Interviewer: Which surface of the target does the binder cover?

Designer: Mainly a loop near the C-terminus, plus a helical patch. The target is the putative NADH dehydrogenase/NAD(P)H nitroreductase F9K07_17435 from Pseudomonadota, and the binder is a nanobody. All structures and outcomes here are computed, and none is measured in an assay.

Interviewer: The target sequence is: MIDDVAQDALFRHARSHNGWLDREVSTEQIHALYELLKWGPTSVNCSPARFLFLRTPLARERLRPHLAAGNVEKAMSAPVVVVVGYDLAFYEKVPQLFPHRPQAGAAFEGPQNQAHAEQTAFRNGSLQGAYLMLAARALGLDCGPMSGFDAAGVDATFWPGTQVKTNFLCGLGHGDPQRLFARLPRLTFDEACAIQ

The starting nanobody is: QVQLVESGGGLVQPGGSLRLSCAASGFTFSSSGMSWVRQAPGEGFEWVSSIFSDGSTEDGDSAKGRFTTSRDDAKNTLYLQMSNLQPEDTGVYYCATAPVFASKSGFGSWGQGTQVTVSS

Predicted complex (target, then binder):
């Protein structure tokens, strides 16, 4: 249905970026990005991902103390850094988001269900994080995902008083093609897959 | 297949200098970023520096002011010029096609490493 040019943009030519051209990301683009990614599927429509778009230099500087050294320049030079979180209290919104079974959230409440809630929030939050990157590519934006950071520090700084934990950070902007690492190999079909 | 071969390590006295080399093949070196990473005895990996295809560099705290990373695209070779070496610089030095811990715990291809020993 989508053509080879679109497939190339979303997948075959997509890269993790390490440097950025001097172009801004507009508020309209950020809204369009969310309006696309929100359609990504989640179990019981639980939608546990939470997004902070750090668009100002002052907001991004609050990340600096928590970044691994190799991510500092990548994050500080990005026009936007997205803090991608997952909300362990996602189940509180189930009556709103899953109205035909509003009590489905009870399966995640209480200490006896904590491990299930955490697994559900992380799994589905990671799915929504993947949709963020696909949606960005669909809008002509580039991504620089990062996992090298002190999660406790980021959580305390950006999610105070909440049950949201940071999943990963993602630079968002127009990538500089001269600041890429080599493309890493992928497993072959037979290494990762079987048809039964 | 990506191949990376480090060389130039050795025993040096404190305050000394060494130049490490990394011979690269099996990918388009001139359009790819490269990194130096080291591992001290009994410790984890430490990112030393990265260099991009435009020649720009990013240095870790241990390298700043003492180490210079460069590349020769005609020879497919990455260099690390180390000066004012101290005993804490002792370890195995690797070149890599991606920063190990700076890139989401993903690993690029790594060489076998070259030993640098700084002892008085």
């Amino acid at each position: 249905m989508i053509d080879d040019v679109a497939q190339d943009a979303l997948f075959r030519h997509a890269r993790s970026h390490n440097g950025w051209l001097d172009r801004e990301v507009s508020t309209e683009q950020i809204h369009a990005l969310y309006e696309l990614l929100k359609w990504g599927p989640t179990s019981v429509n639980c939608s546990p991902a939470r997004f902070l778009f750090l668009r100002t230099p002052l907001a991004r500087e609050r990340l600096r103390p928590h970044l691994a050294a190799g991510n500092v320049e990548k994050a500080m030079s990005a026009p936007v850094v997205v803090v991608v979180g997952y909300d362990l209290a996602f189940y509180e919104k189930v009556p709103q988001l899953f109205p035909h079974r509003p009590q489905a959230g009870a399966a995640f409440e209480g200490p006896q269900n904590q491990a299930h809630a955490e697994q559900t929030a992380f799994r589905n939050g990671s799915l929504q994080g993947a949709y963020l990157m696909l949606a960005a590519r669909a809008l002509g934006l580039d991504c620089g995902p990062m996992s090298g950071f002190d999660a406790a520090g980021v959580d305390a700084t950006f999610w105070p008083g909440t049950q949201v934990k940071t999943n990963f950070l993602c630079g968002l902007g127009h990538g500089d093609p001269q600041r890429l690492f080599a493309r890493l190999p992928r497993l072959t079909f037979d290494e990762a897959c079987a048809i039964q | 297949q990506v191949q990376l071969v480090e060389s130039g390590g050795g025993l040096v006295q404190p305050g000394g200098s060494l130049r490490l080399s990394c011979a690269a093949s099996g990918f388009t070196f001139s359009s790819s970023g490269m990194s130096w990473v080291r591992q001290a005895p009994g410790e984890g990996f430490e990112w030393v520096s990265s260099i991009f295809s435009d020649g720009s560099t990013e240095d870790g705290d241990s390298a700043k002011g003492r180490f210079t990373t460069s590349r020769d695209d005609a020879k497919n070779t990455l260099y690390l010029q180390m000066s004012n070496l101290q005993p804490e610089d002792t370890g195995v030095y690797y070149c890599a096609t991606a920063p190990v811990f700076a890139s989401k715990s993903g690993f690029g291809s790594w060489g076998q490493g070259t030993q640098v020993t700084v002892s008085s």

Numbering runs sequentially along each chain, without an antibody scheme. What do the binder's CDR2 substitutions p.Ser50Thr, p.Phe52Leu and p.Ser53Lys do?

Designer: Together they are predicted to be very harmful. Originally Ser50 grazes target Phe181, Phe52 rests against target Asn18, Arg179 and Phe181, and Ser53 hydrogen-bonds to the target's Gln178 backbone. The variant has no reliable pose. Losing the aromatic ring may matter, but the three changes cannot be separated.

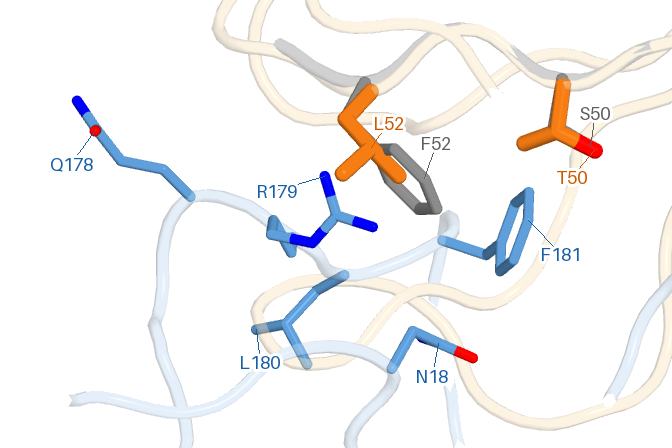
Binder p.Phe52Leu and p.Ser50Thr are overlaid on the earlier pose near target Asn18, Arg179 and Phe181, with old side chains gray, new ones orange and target residues blue. Here and below, any dashes link polar atoms that lie close in one sampled model; the text counts only contacts that most of the models share.

Interviewer: What about p.Gly33Tyr in CDR1, with p.Pro99Ala and p.Phe107Tyr in CDR3?

Designer: This design is also predicted to be very harmful, and its placement is uncertain. In the starting design, Gly33 forms a backbone-to-backbone hydrogen bond with target Leu180, Pro99 lies against target Phe181, and Phe107 has no consistent partner. A ring replacing glycine could crowd that close backbone approach.

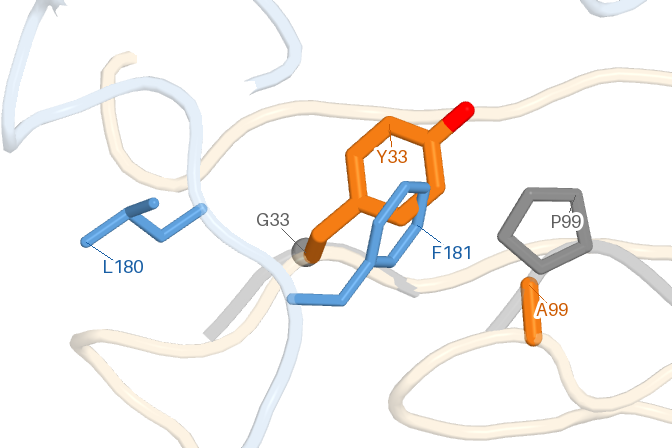
Binder p.Gly33Tyr and p.Pro99Ala are overlaid on the earlier pose beside target Leu180 and Phe181.

Interviewer: And p.Gly33His, p.Pro99Gln and, also in CDR3, p.Gly108Ala?

Designer: Again, the set is predicted to be severely harmful. Gly108 only brushes target Leu184, and no dependable complex emerges afterward. Both this design and the previous one enlarge position 33 and remove the rigid proline, so either change could be responsible.

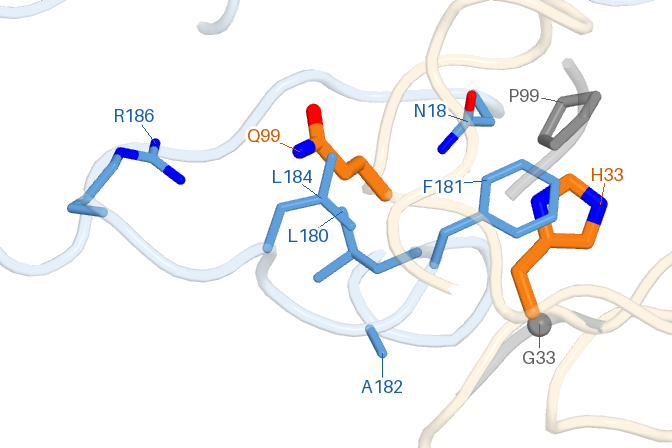
Binder p.Gly33His and p.Pro99Gln are overlaid on the earlier pose near target Leu180, Phe181 and Ala182.

Interviewer: How do p.Ser32Gly and p.Met34Tyr in CDR1 fare with p.Ala98Ser in CDR3?

Designer: They are predicted to be strongly harmful. Beforehand, Ser32 sits against target Ala182, while Met34 and Ala98 skim target Phe181. The new pose is unreliable. Position 34 usually points into a nanobody's core, so tyrosine might distort CDR1.

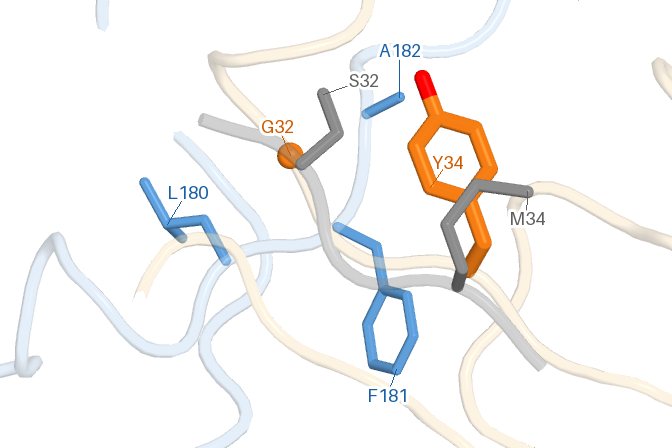
Binder p.Ser32Gly and p.Met34Tyr are shown with target Leu180, Phe181 and Ala182.

Interviewer: What does p.Phe101Glu do in CDR3?

Designer: It is predicted to be helpful, and this design becomes the current lead. The phenylalanine has no lasting target contact, whereas glutamate hydrogen-bonds to target Asn71. A carboxylate seems to suit this polar spot, accepting hydrogen bonds that the ring cannot.

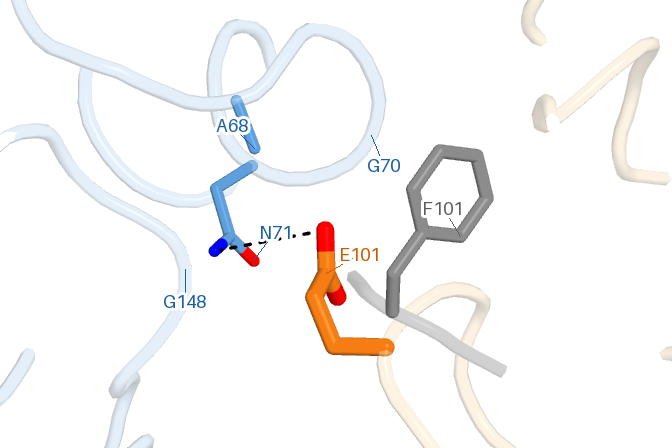
Binder p.Phe101Glu is shown with target Gly70, Asn71 and Gly148.

Interviewer: What follows from adding p.Ser32Phe in CDR1 and p.Ser56Phe in CDR2?

Designer: The pair is predicted to be helpful and joins Glu101 in the current lead. Position 32 extends its contact from target Ala182 to Leu180 and Phe181, a nonpolar stretch suited to a ring. Position 56 trades a hydrogen bond with target Arg179 for packing against that arginine and target Glu73.

Arg179's salt bridge also passes from binder Glu58 to binder Asp54, and Glu58 no longer holds its charge close to Glu73. Neither substitution can take the credit alone.

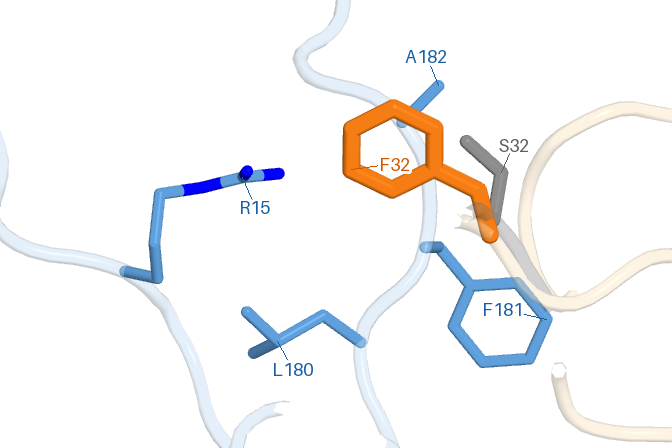
Binder p.Ser32Phe is shown with target Arg15, Leu180, Phe181 and Ala182.

Interviewer: Now p.Phe32Trp, with p.Glu101Ala and p.Ser109Asp in CDR3?

Designer: That combination is predicted to be very harmful. In the current lead, Glu101 hydrogen-bonds to target Asn71, Ser147 and the Gly148 backbone, which alanine's side chain cannot do. Tryptophan may overfill Phe32's site, and aspartate adds charge where Ser109 grazes target Leu184. Without a trustworthy pose, these remain guesses.

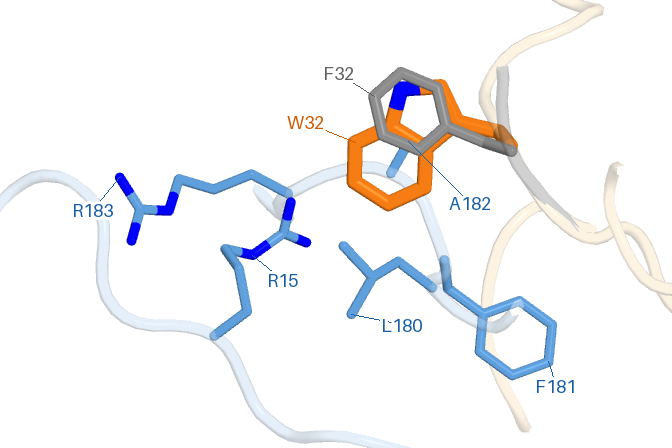
Binder p.Phe32Trp is overlaid on the earlier pose near target Leu180, Phe181 and Ala182.

Interviewer: What about p.Asp54Gln alone, in CDR2?

Designer: Even alone, it is predicted to be severely harmful. Asp54 lies against target Gln178 and Arg179 and forms a salt bridge with the latter, though it also nears the like-charged target Asp176. With neutral glutamine, no convincing pose appears. I infer that the attraction outweighs the repulsion, although the longer side chain could also interfere.

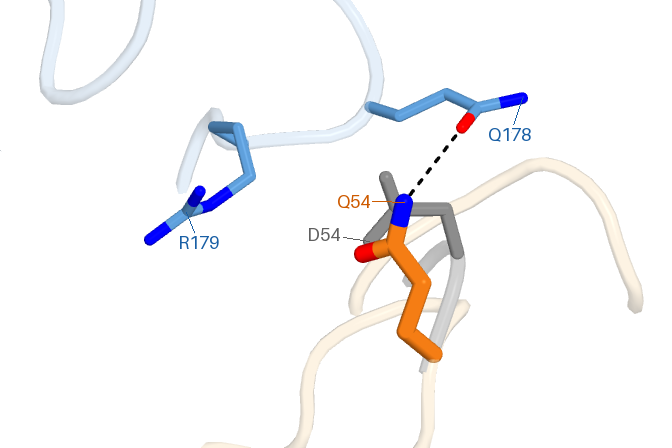
Binder p.Asp54Gln is shown with target Gln178 and Arg179.

Interviewer: And p.Ser31Lys in CDR1?

Designer: It is predicted to be harmless, with no real gain, so the current lead stands. Serine just reaches target Leu180, and lysine adds only a glancing contact with target Pro177. The position appears peripheral.

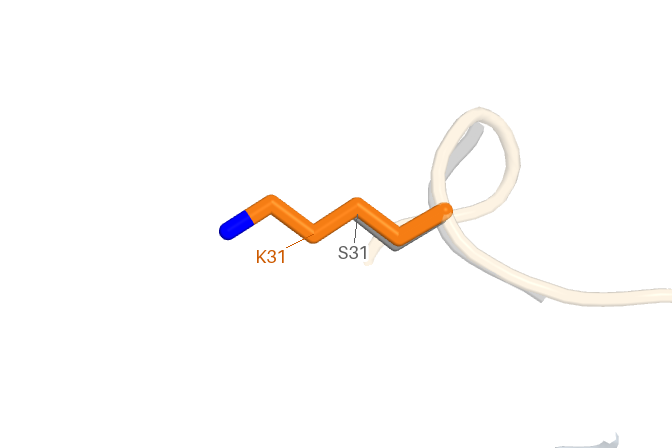
Binder p.Ser31Lys is shown, with no target residue near enough to draw.

Interviewer: How does p.Phe107Met fare in CDR3?

Designer: This too is predicted to be harmless, and it is not kept. Phenylalanine has no stable partner here, and methionine merely brushes target Leu184. Exchanging these hydrophobic side chains apparently changes little.

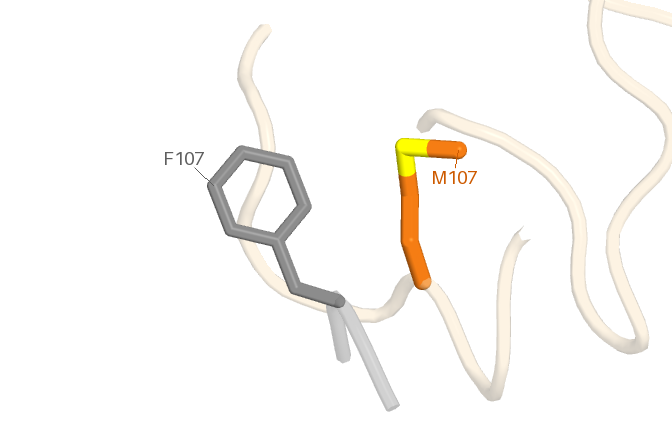
Binder p.Phe107Met is shown with the old binder overlaid on the new pose and no target residue near enough to draw.

Interviewer: And p.Ser31Lys together with p.Phe107Met?

Designer: The pairing is predicted to be harmless, leaving the current lead in place. Lys31 again skims target Pro177 and Leu180, while Met107 makes no lasting contact. Binder Glu101 loses its hydrogen bond to target Asn71, which suggests that this particular bond is dispensable.

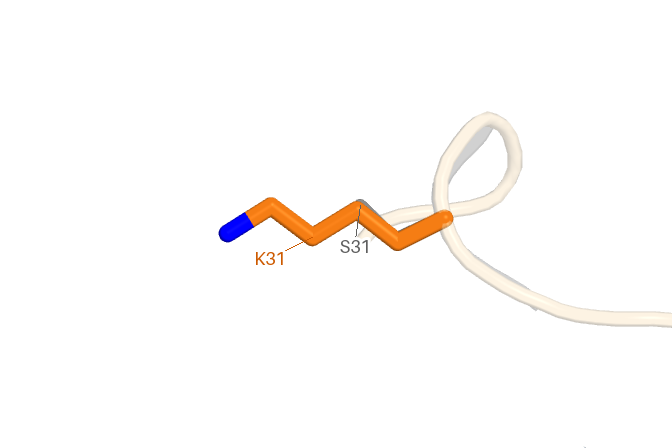
Binder p.Ser31Lys is shown without target residues, as none lies close enough.

Interviewer: What about p.Phe32Met, p.Ser53Gln and, in CDR3, p.Thr97Ile?

Designer: They are predicted to be highly harmful. They remove the ring lying on target Leu180, Phe181 and Ala182, enlarge the serine bonded to the target's Gln178 backbone, and replace a threonine that grazes Phe181 and Ala182. The variant cannot be placed reliably, so the cause stays open.

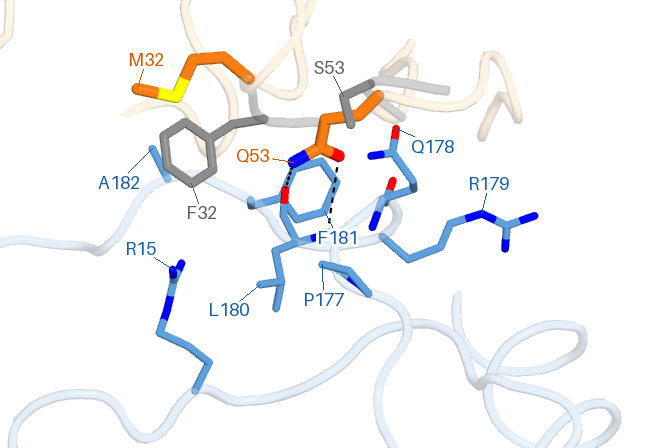
Binder p.Ser53Gln and p.Phe32Met are shown along the target loop from Pro177 to Ala182.

Interviewer: And p.Gly33Gln, p.Ser50Lys and p.Phe52Met?

Designer: This set is predicted to be very harmful, with no credible pose. Gly33 again gains a side chain beside target Leu180, lysine brings charge near target Phe181, and the ring against target Asn18, Arg179 and Phe181 disappears. Any of these could upset the fit.

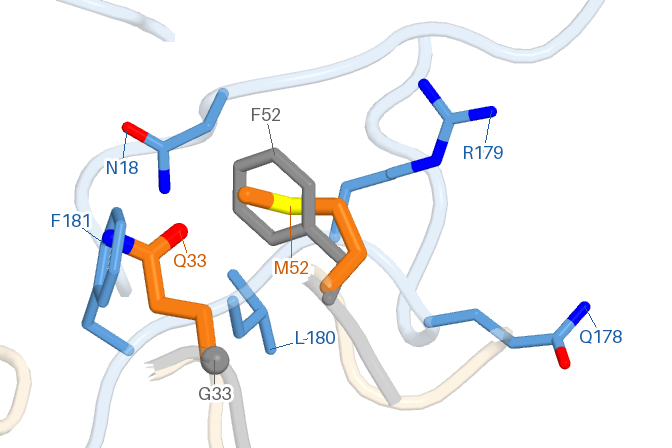
Binder p.Phe52Met and p.Gly33Gln are overlaid on the earlier pose near target Asn18, Arg179, Leu180 and Phe181.

Interviewer: How do p.Phe32Thr, p.Ser50Gly and p.Phe56Tyr fare?

Designer: Collectively they are predicted to be strongly harmful. Threonine offers the target loop less nonpolar surface than Phe32, glycine removes a side chain grazing target Phe181, and tyrosine adds a hydroxyl near target Glu73 and Arg179. The pose is too uncertain to show which matters.

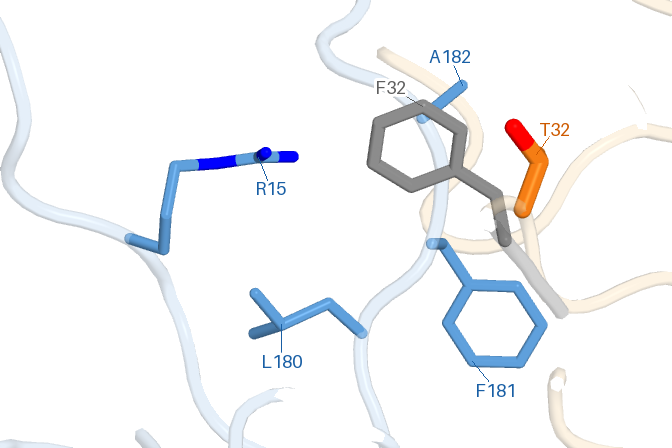
Binder p.Phe32Thr is overlaid on the earlier pose near target Leu180, Phe181 and Ala182.

Interviewer: What about p.Ser31Lys with p.Ser35Thr, also in CDR1, and p.Thr97Tyr?

Designer: These are predicted to be helpful, and all three enter the current lead. Lys31 stays peripheral, and Thr35 skims target Phe181 as serine does. Tyr97 replaces threonine's glancing contacts with packing against target Ala182 and Leu184. That nonpolar contact is the likeliest explanation, though tyrosine is never tried alone.

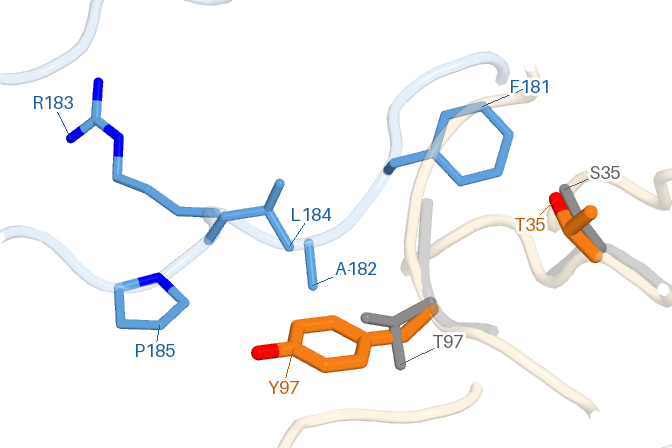
Binder p.Thr97Tyr and p.Ser35Thr are shown with target Phe181, Ala182 and Leu184.

Interviewer: And p.Tyr97Ser with p.Pro99Leu?

Designer: The two are predicted to be very harmful, and no reliable pose remains. Serine gives up the ring against target Ala182 and Leu184, while leucine replaces the proline on target Phe181. Earlier leads manage with a small threonine at 97, so I suspect the proline's loss.

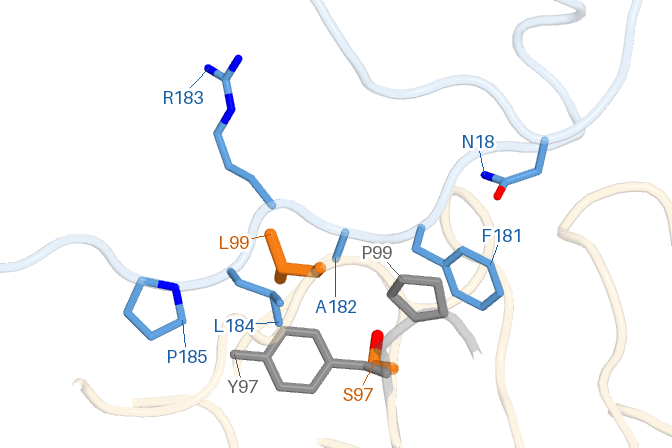
Binder p.Tyr97Ser and p.Pro99Leu are overlaid on the earlier pose near target Phe181, Ala182 and Leu184.

Interviewer: Which design is best overall?

Designer: The one carrying p.Ser31Lys, p.Ser32Phe, p.Ser35Thr, p.Ser56Phe, p.Thr97Tyr and p.Phe101Glu. It is predicted to be far better than the start, with a confidently modelled interface.

Its sequence is: QVQLVESGGGLVQPGGSLRLSCAASGFTFSKFGMTWVRQAPGEGFEWVSSIFSDGFTEDGDSAKGRFTTSRDDAKNTLYLQMSNLQPEDTGVYYCAYAPVEASKSGFGSWGQGTQVTVSS

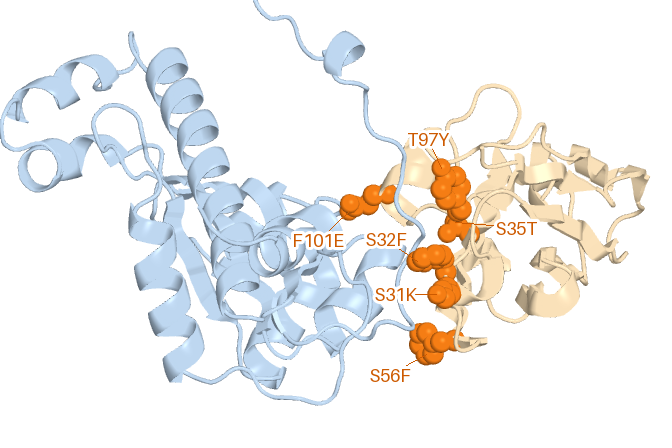
The final complex shows the target in pale blue, the binder in pale orange and the substituted side chains as orange spheres.

Interviewer: What does this target want from a binder?

Designer: The predictions favor aromatic rings at binder positions 32, 52, 56 and 97, covering the target loop from Arg179 to Leu184, with framework Trp47 against target Ala69 and Gly70. They favor acidic side chains at 54, facing target Arg179, and at 101, hydrogen-bonding around target Asn71, Ser147 and Gly148. Binder positions 31 and 107 tolerate the substitutions tried.

They favor keeping binder Gly33 and Ser53 against the target backbone and Pro99 against target Phe181. Bulk at 33 or 53 and loss of the proline or the rings look best avoided, though that evidence comes from combined substitutions. The clearest single warning is against replacing binder Asp54 with neutral glutamine.